# Designing a nanobody against a DUF3263 domain-containing protein

The target, a DUF3263 domain-containing protein from Actinomycetes: MPCQDELSAEERAILEVETSWWTIAATKERAIEQRLGISTTRYYLLLSQLLDDERAWHYDPPLIGRLRDLRDQRLAERGSTVFPENSHIR

The starting nanobody: QVQLVESGGGLVQAGGSLRLSCAASGRTFRILPMGWFRQAPGKEREFVAAIYWSDGDTYYADSVKGRFTISRDNAKNTVYLQMNSLKPEDTAVYYCAAAVPDEDSDDPFAETMYWGQGTQVTVSS

Here is the predicted structure of the unmutated complex.
């Protein structure tokens, strides 16, 4: 039985998909469906929650660090290289 | 608007070597995860190798480990597949693929795939 402090099998599968989904299927959407059986909308919600979860960080710090950096870069690129009216000032 | 152009396929004898190239062109914001798939006649397209970031992560199908090497030239945005010790079962059309951000999605991790048109590799016995 998994330890209660550890990621669930579903949570680990999400991280596996982020690491190497091309080994599962030819598109990310198919890999998500085949490995997890959930919608892409739910997948990305769960992934977003995992990126801010201390359990995920302790499970694989290099992966979580890379994914957080990628999130920040893509949000910055959308704000800096596309029409600014899609960004909201805080 | 990424276009992928493969080259380097051809006919080679078993035990020989080939090097495939895939050049990505068009607008890119960063180095893309890129890789290779292959499809033999009558079979499904299968994963061969991928390189996710230029400095780190490569992945190989079990059937090619130790024989194939994926590498990247970041200045040219080009990926190479060095294929050594080729076997007749390696005969297939080899497709280059790239994962790019899905700019139509609000999710920063959403990706879409661009595919090349493929290059034939034939390994004779």
């Amino acid at each position: 039985m998994p330890c209660q402090d550890e990621l669930s099998a579903e949570e680990r599968a999400i991280l596996e998909v982020e690491t190497s989904w091309w080994t599962i299927a030819a598109t990310k959407e198919r890999a998500i469906e085949q490995r997890l059986g959930i919608s892409t909308t739910r997948y990305y919600l769960l992934l977003s929650q995992l990126l801010d979860d201390e359990r995920a960080w302790h499970y694989d710090p290099p992966l979580i660090g890379r994914l957080r950096d990628l999130r920040d870069q893509r949000l910055a690129e959308r704000g800096s290289t596309v029409f600014p009216e899609n960004s909201h000032i805080r | 608007q990424v276009q992928l152009v493969e080259s380097g396929g051809g006919l080679v004898q078993a035990g020989g070597s080939l090097r495939l190239s895939c050049a990505a062109s068009g607008r890119t914001f960063r180095i893309l995860p890129m890789g290779w798939f292959r499809q033999a006649p009558g079979k499904e397209r299968e994963f061969v190798a991928a390189i996710y970031w230029s400095d780190g992560d490569t992945y190989y199908a079990d059937s090619v480990k130790g024989r194939f090497t994926i590498s990247r030239d970041n200045a040219k945005n080009t990926v190479y597949l060095q294929m050594n010790s080729l076997k007749p079962e390696d005969t297939a059309v080899y497709y280059c693929a790239a994962a790019v951000p899905d700019e139509d999605s609000d999710d920063p991790f959403a990706e879409t795939m661009y595919w090349g048109q493929g290059t034939q590799v034939t390994v004779s016995s």

The site is mostly helical. It includes the target's Trp21 and Trp22, a hydrophobic patch of Tyr44, Leu47, Leu51, Leu67 and Leu70, and the basic residues Lys28, Arg66, Arg71, Arg74 and Arg78.

All structures and outcomes here come from computed predictions of the interface, not from measurements. Numbering runs sequentially along each chain, with no antibody scheme. Every mutation is in the binder, and each mutant is built on and compared with the incumbent, the best design so far.

## Phe109Leu

Phe109 in CDR3 packs against target Tyr44, Leu47, Leu51, Leu67 and Arg71, and its backbone hydrogen-bonds to Lys28. What happens with leucine?

Result: Predicted affinity rises sharply, and this mutant becomes the incumbent. Leu109 keeps the backbone bond and contacts target Leu47, Leu67, Leu70 and Arg71. A smaller aliphatic side chain probably fits among these leucines better than a rigid ring.

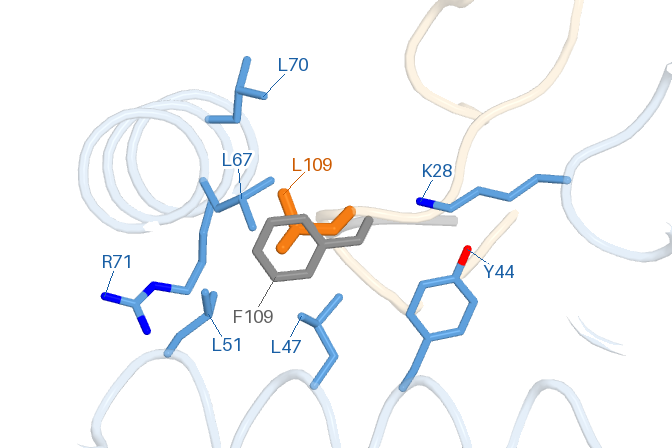
Phe109Leu, with the old side chain gray, the new one orange and target residues, including Leu47, Leu67 and Leu70, blue. The close-ups each come from a single predicted structure, whose polar contacts are dashed; some don't hold up in repeat predictions, and the text doesn't count them.

## Phe29Ser and Leu109Lys

Phe29 in CDR1 has no stable contact, while Leu109 sits among the target's leucines. How do serine and lysine fare?

Result: Predicted affinity falls steeply, and no reliable binding pose emerges. Burying lysine's charge in a hydrophobic patch flanked by basic residues is the likely problem, although the mutations are not separated.

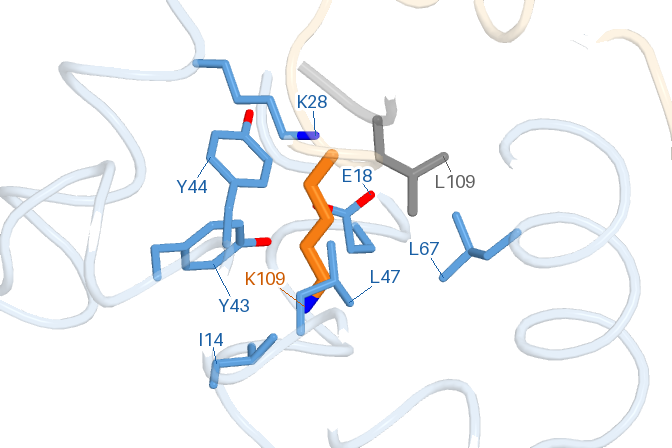
Leu109Lys, overlaid on the earlier pose, near target Lys28, Tyr44, Leu47 and Leu67.

## Ser105Gly

Ser105 in CDR3 hydrogen-bonds to target Arg78 through its backbone. Does its side chain matter?

Result: With glycine, predicted affinity falls. That bond survives, but one from the backbone of binder Pro108 to target Arg74 disappears. Glycine may make the loop too flexible.

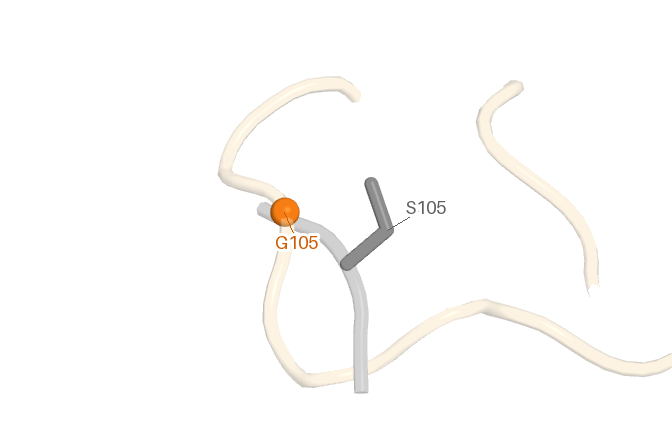
Ser105Gly, with no target residue near enough to be drawn.

## Tyr59Ala

Tyr59 in CDR2 rests against target Thr19 and Ser20. What follows from trimming it to alanine?

Result: Predicted affinity falls. Ala59 only grazes target Thr23. Binder Tyr52 and Trp53 pick up contacts with target Ser20 and Arg66, respectively, but these apparently cannot replace the ring's packing.

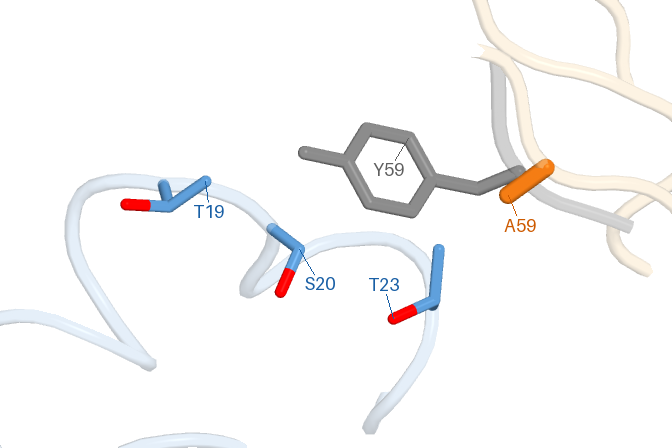
Tyr59Ala beside target Thr19, Ser20 and Thr23.

## Asp102Glu

Asp102 in CDR3 lies near target Glu29, another negative charge. What does a longer acidic side chain do?

Result: There is a large fall in predicted affinity. Glu102 makes only glancing contact with target Arg78, and the contacts do not explain a loss of this size.

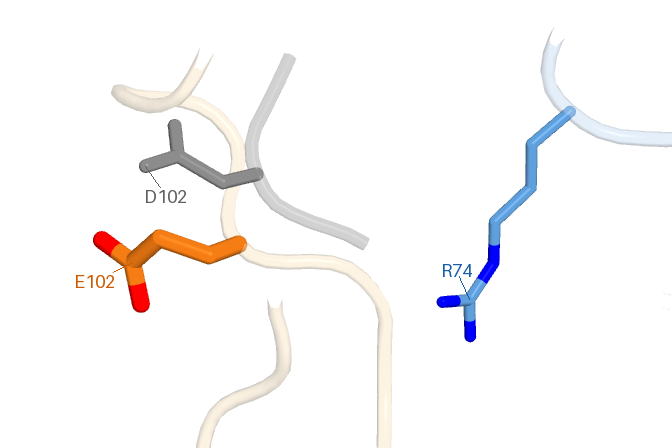
Asp102Glu with target Arg74.

## Asp106Tyr

The backbone of Asp106 in CDR3 hydrogen-bonds to target Arg78. How does a bulky, neutral tyrosine compare?

Result: Predicted affinity holds steady, and the incumbent stays. Tyr106 makes the same backbone bond, which plausibly depends little on this side chain.

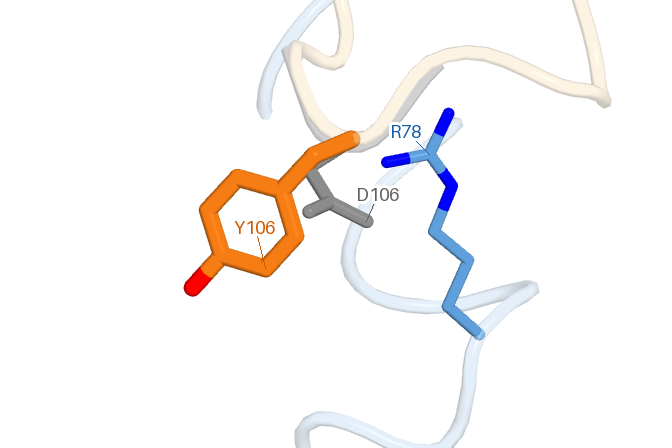
Asp106Tyr next to target Arg78.

## Arg30His and Glu103Gln

Arg30 in CDR1 leans on target Gln73, while Glu103 in CDR3 has no lasting partner. What do histidine and glutamine bring?

Result: Predicted affinity is about the same, so neither is kept. His30 still touches target Gln73 and adds a hydrogen bond to Glu77, while Gln103 brushes target Arg74. An extra hydrogen bond need not yield a net gain.

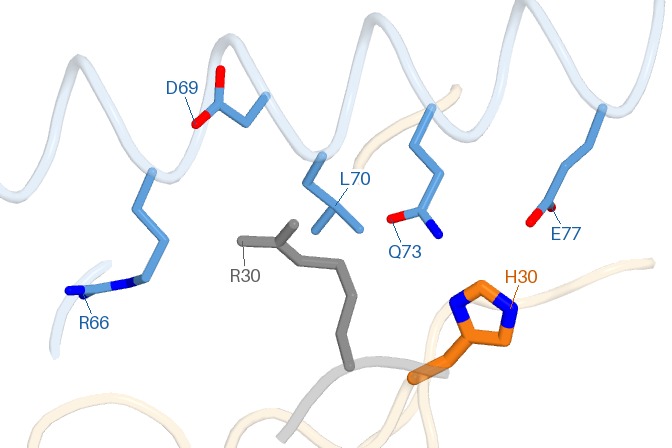
Arg30His near target Leu70, Gln73 and Glu77.

## Arg30Leu and Tyr59Thr

Arg30 touches target Gln73, and Tyr59 covers target Thr19 and Ser20. What if they become leucine and threonine?

Result: Predicted affinity falls. Neither new residue holds a contact, though binder Tyr52 now meets target Trp22. Losing the ring at position 59 is a plausible cause, as with Tyr59Ala, but Arg30Leu may contribute.

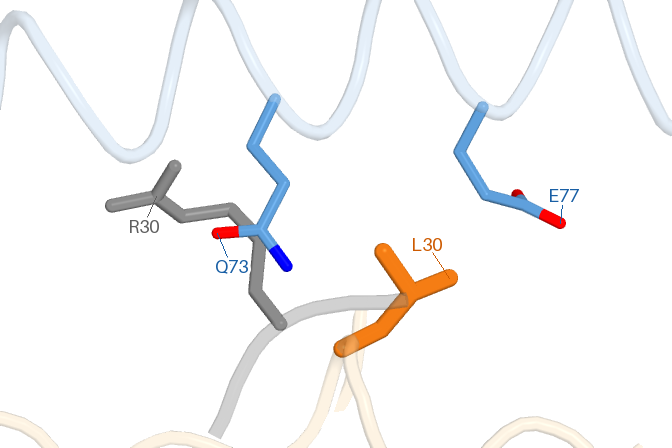
Arg30Leu with target Gln73 and Glu77, the old binder overlaid on the new pose.

## Arg27Val

Arg27 in CDR1 has no consistent contact with the target. Does valine make a difference?

Result: Predicted affinity hardly moves, and arginine stays. Val27 also lacks a partner, which probably explains the indifference.

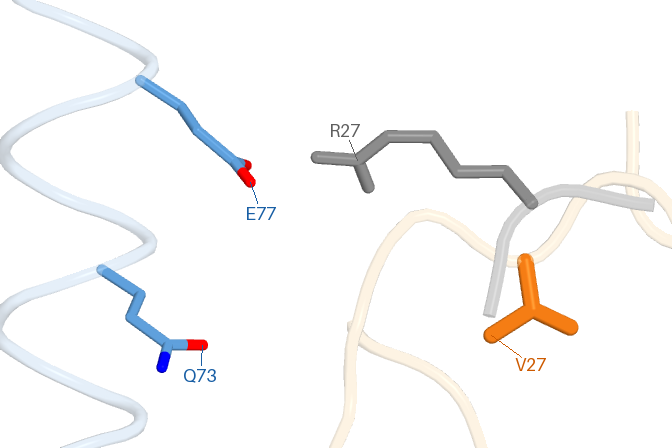
Arg27Val with target Gln73 and Glu77.

## Tyr52His

Tyr52 in CDR2 hydrogen-bonds to the backbone of target Glu18 and lies against Arg66. How does a smaller polar ring fare?

Result: Predicted affinity stays level, and tyrosine is retained. His52 bonds to the backbone of target Thr19 and contacts Trp22, while binder Trp53 and Ala99 reach target Arg66 and Trp21, respectively. One set of contacts seems to substitute for another.

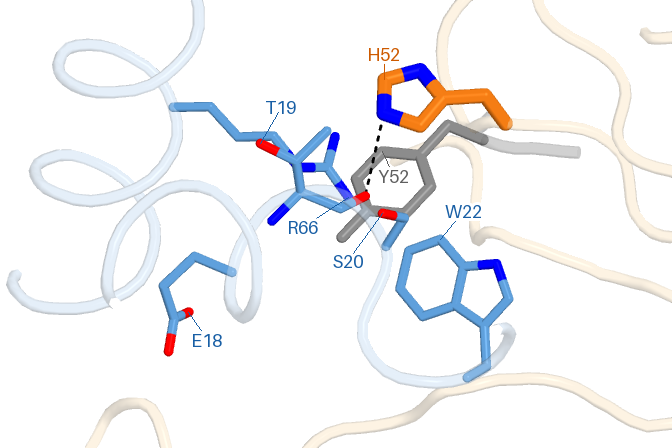
Tyr52His among target Glu18, Thr19, Trp22 and Arg66.

## Ser54Ala

Ser54 in CDR2 just skims target Arg66. What happens without its hydroxyl?

Result: Predicted affinity is essentially unchanged, and the incumbent stands. Ala54 has no regular contact, suggesting that the light touch is worth little.

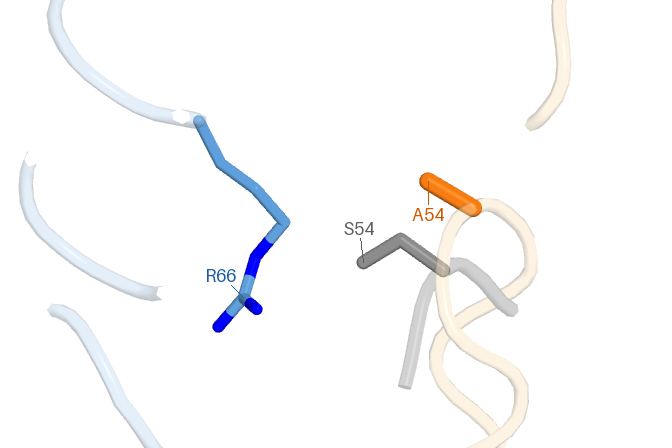
Ser54Ala near target Arg66.

## Glu103Asp and Glu111Gln

In CDR3, Glu103 has no settled contact. Glu111 forms a salt bridge with target Lys28 and a hydrogen bond with Trp21, and lies near the target's acidic Glu18. What comes of shortening one and neutralizing the other?

Result: Predicted affinity rises, and both mutations enter the incumbent. Asp103 forms a salt bridge with target Arg74, which loses its bond to binder Pro108. Gln111 gives up target Lys28 but keeps the bond to Trp21 and packs against it. The new bridge, relief of repulsion from target Glu18, or both may be responsible.

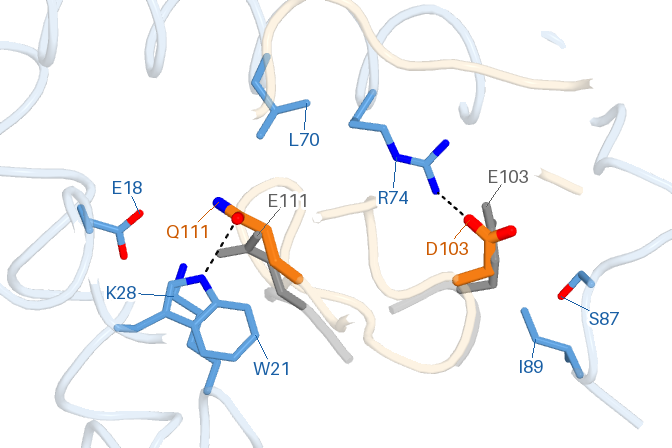
Glu103Asp and Glu111Gln with target Glu18, Trp21, Lys28 and Arg74.

## Arg30Ser and Leu109Phe

Arg30 now has no persistent contact, while Leu109 occupies the target's hydrophobic patch. How does serine at 30 combine with phenylalanine at 109?

Result: Predicted affinity falls a long way. Phe109 keeps the backbone bond to target Lys28 but misses Leu70, which also loses contact with binder Ile31. Given the earlier Phe109Leu comparison, the ring is the likelier cause.

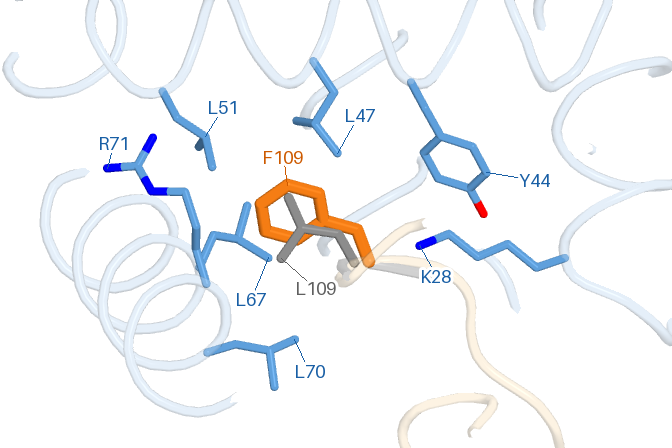
Leu109Phe among target Tyr44, Leu47, Leu51, Leu67 and Leu70.

## Arg30Ser

The incumbent's Arg30 still has no fixed partner. What does serine do alone?

Result: Predicted affinity rises, making this the incumbent and pointing to Leu109Phe as the cause of the preceding loss. Ser30 makes no stable contact either, so the effect seems indirect. Binder Tyr52 gains a hydrogen bond to target Arg66, and binder Ala99 meets target Trp21. CDR1 loses some packing, but its Arg27 no longer sits near target Arg74. Less positive charge facing a basic surface may help.

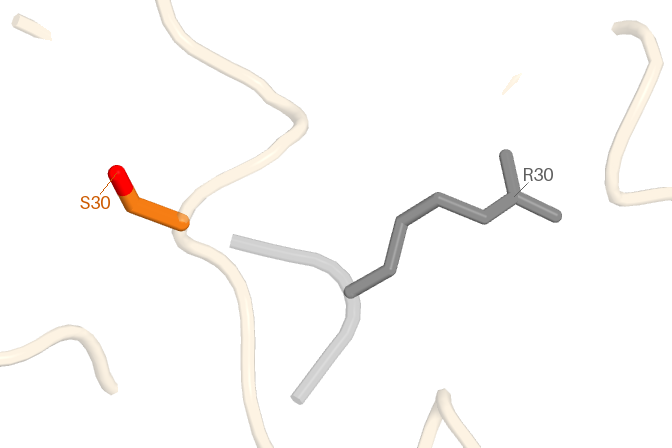
Arg30Ser, the old binder overlaid on the new pose, with no target residue near enough to be drawn.

## Asp107Asn

Asp107 in CDR3 lies against target Tyr44. How does a neutral side chain of similar shape compare?

Result: Predicted affinity falls sharply. Asn107 still touches target Tyr44, and some CDR2 contacts shift, but nothing clearly explains the loss. The negative charge may complement the target's arginines or help shape the loop.

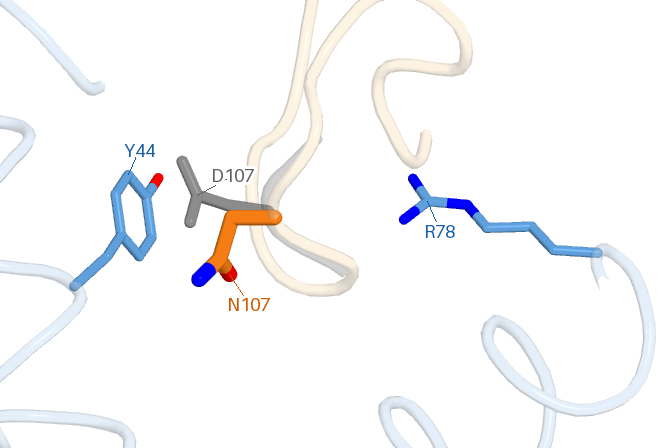
Asp107Asn with target Tyr44 and Arg78.

## Pro33Val and Tyr52Phe

Pro33 in CDR1 and Tyr52 both contact target Trp22, and Tyr52 also packs against and hydrogen-bonds to target Arg66. What do valine and phenylalanine change?

Result: The pair brings a large fall in predicted affinity. Both positions keep their packing, but the hydrogen bond goes, and binder Phe37, Tyr59 and Ala99 lose contacts. The missing hydroxyl or the loss of proline's rigidity could be responsible, and this mutant cannot distinguish them.

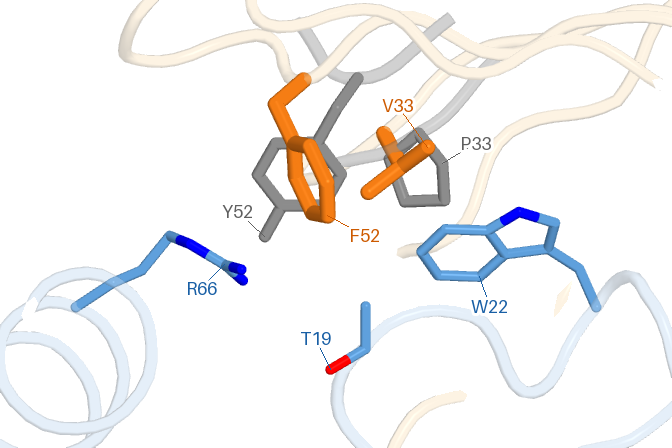
Pro33Val and Tyr52Phe around target Thr19, Trp22 and Arg66.

## Leu109Ile

Leu109 contacts target Leu47, Leu67, Leu70 and Arg71, with its backbone bonded to Lys28. How does its isomer fare?

Result: Predicted affinity falls steeply. Ile109 touches target Leu47, Leu51 and Arg71 but loses Leu67, Leu70 and the Lys28 bond. Binder Gln111 also loses its bond to target Trp21. Branching nearer the backbone probably changes how the loop seats.

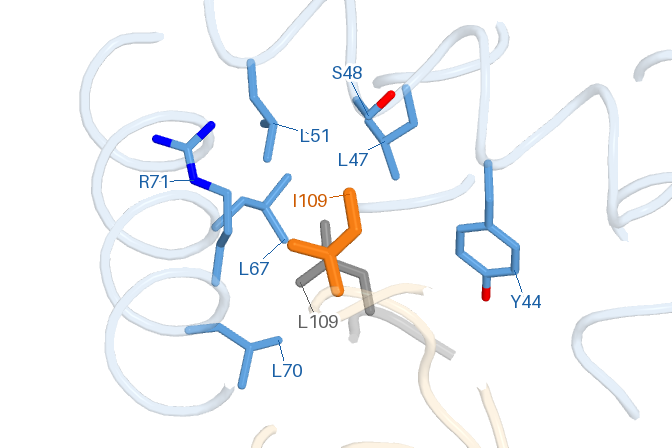
Leu109Ile among target Leu47, Leu51, Leu67, Leu70 and Arg71.

## The design with Arg30Ser, Glu103Asp, Phe109Leu and Glu111Gln

The best design overall: QVQLVESGGGLVQAGGSLRLSCAASGRTFSILPMGWFRQAPGKEREFVAAIYWSDGDTYYADSVKGRFTISRDNAKNTVYLQMNSLKPEDTAVYYCAAAVPDDDSDDPLAQTMYWGQGTQVTVSS

Its predicted affinity is far above that of the starting nanobody, and its interface is modelled with confidence.

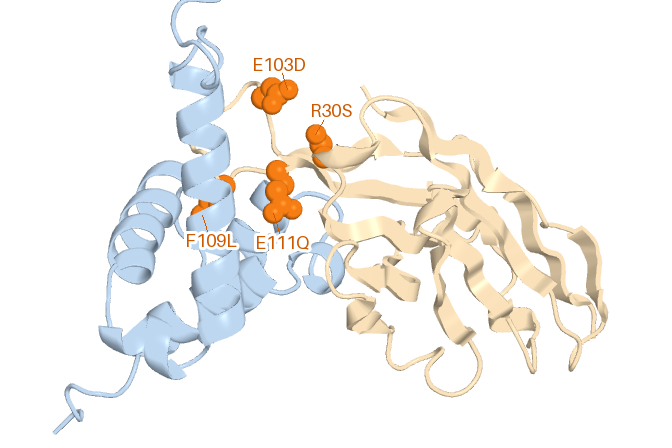
The whole complex, with the target pale blue, the binder pale orange and the side chains that differ from the start as orange spheres.

## What this target wants from a binder

The predictions favor a CDR3 that places leucine at 109 against the target's Leu47, Leu67 and Leu70. Shape appears to matter as well as hydrophobicity, since phenylalanine and isoleucine both do much worse. Around it, they favor aspartate at binder positions 102 and 107, serine at 105, and the pair of Asp103 and Gln111, facing target Arg74 and Trp21, respectively.

A second cluster, binder Pro33, Phe37, Phe47, Tyr52 and Tyr59, surrounds target Trp22. Here the predictions favor tyrosine at 59 and keeping Pro33 together with a hydrogen-bonding ring, tyrosine or histidine, at 52. At the binder's edge, serine is preferred to arginine at 30, while positions 27, 54 and 106 tolerate the substitutions tried.

The predictions argue against lysine at 109, small side chains at 59 and glycine at 105. They also warn against assuming that conservative mutations in CDR3 are safe: Asp102Glu, Asp107Asn and Leu109Ile each cause a large fall in predicted affinity.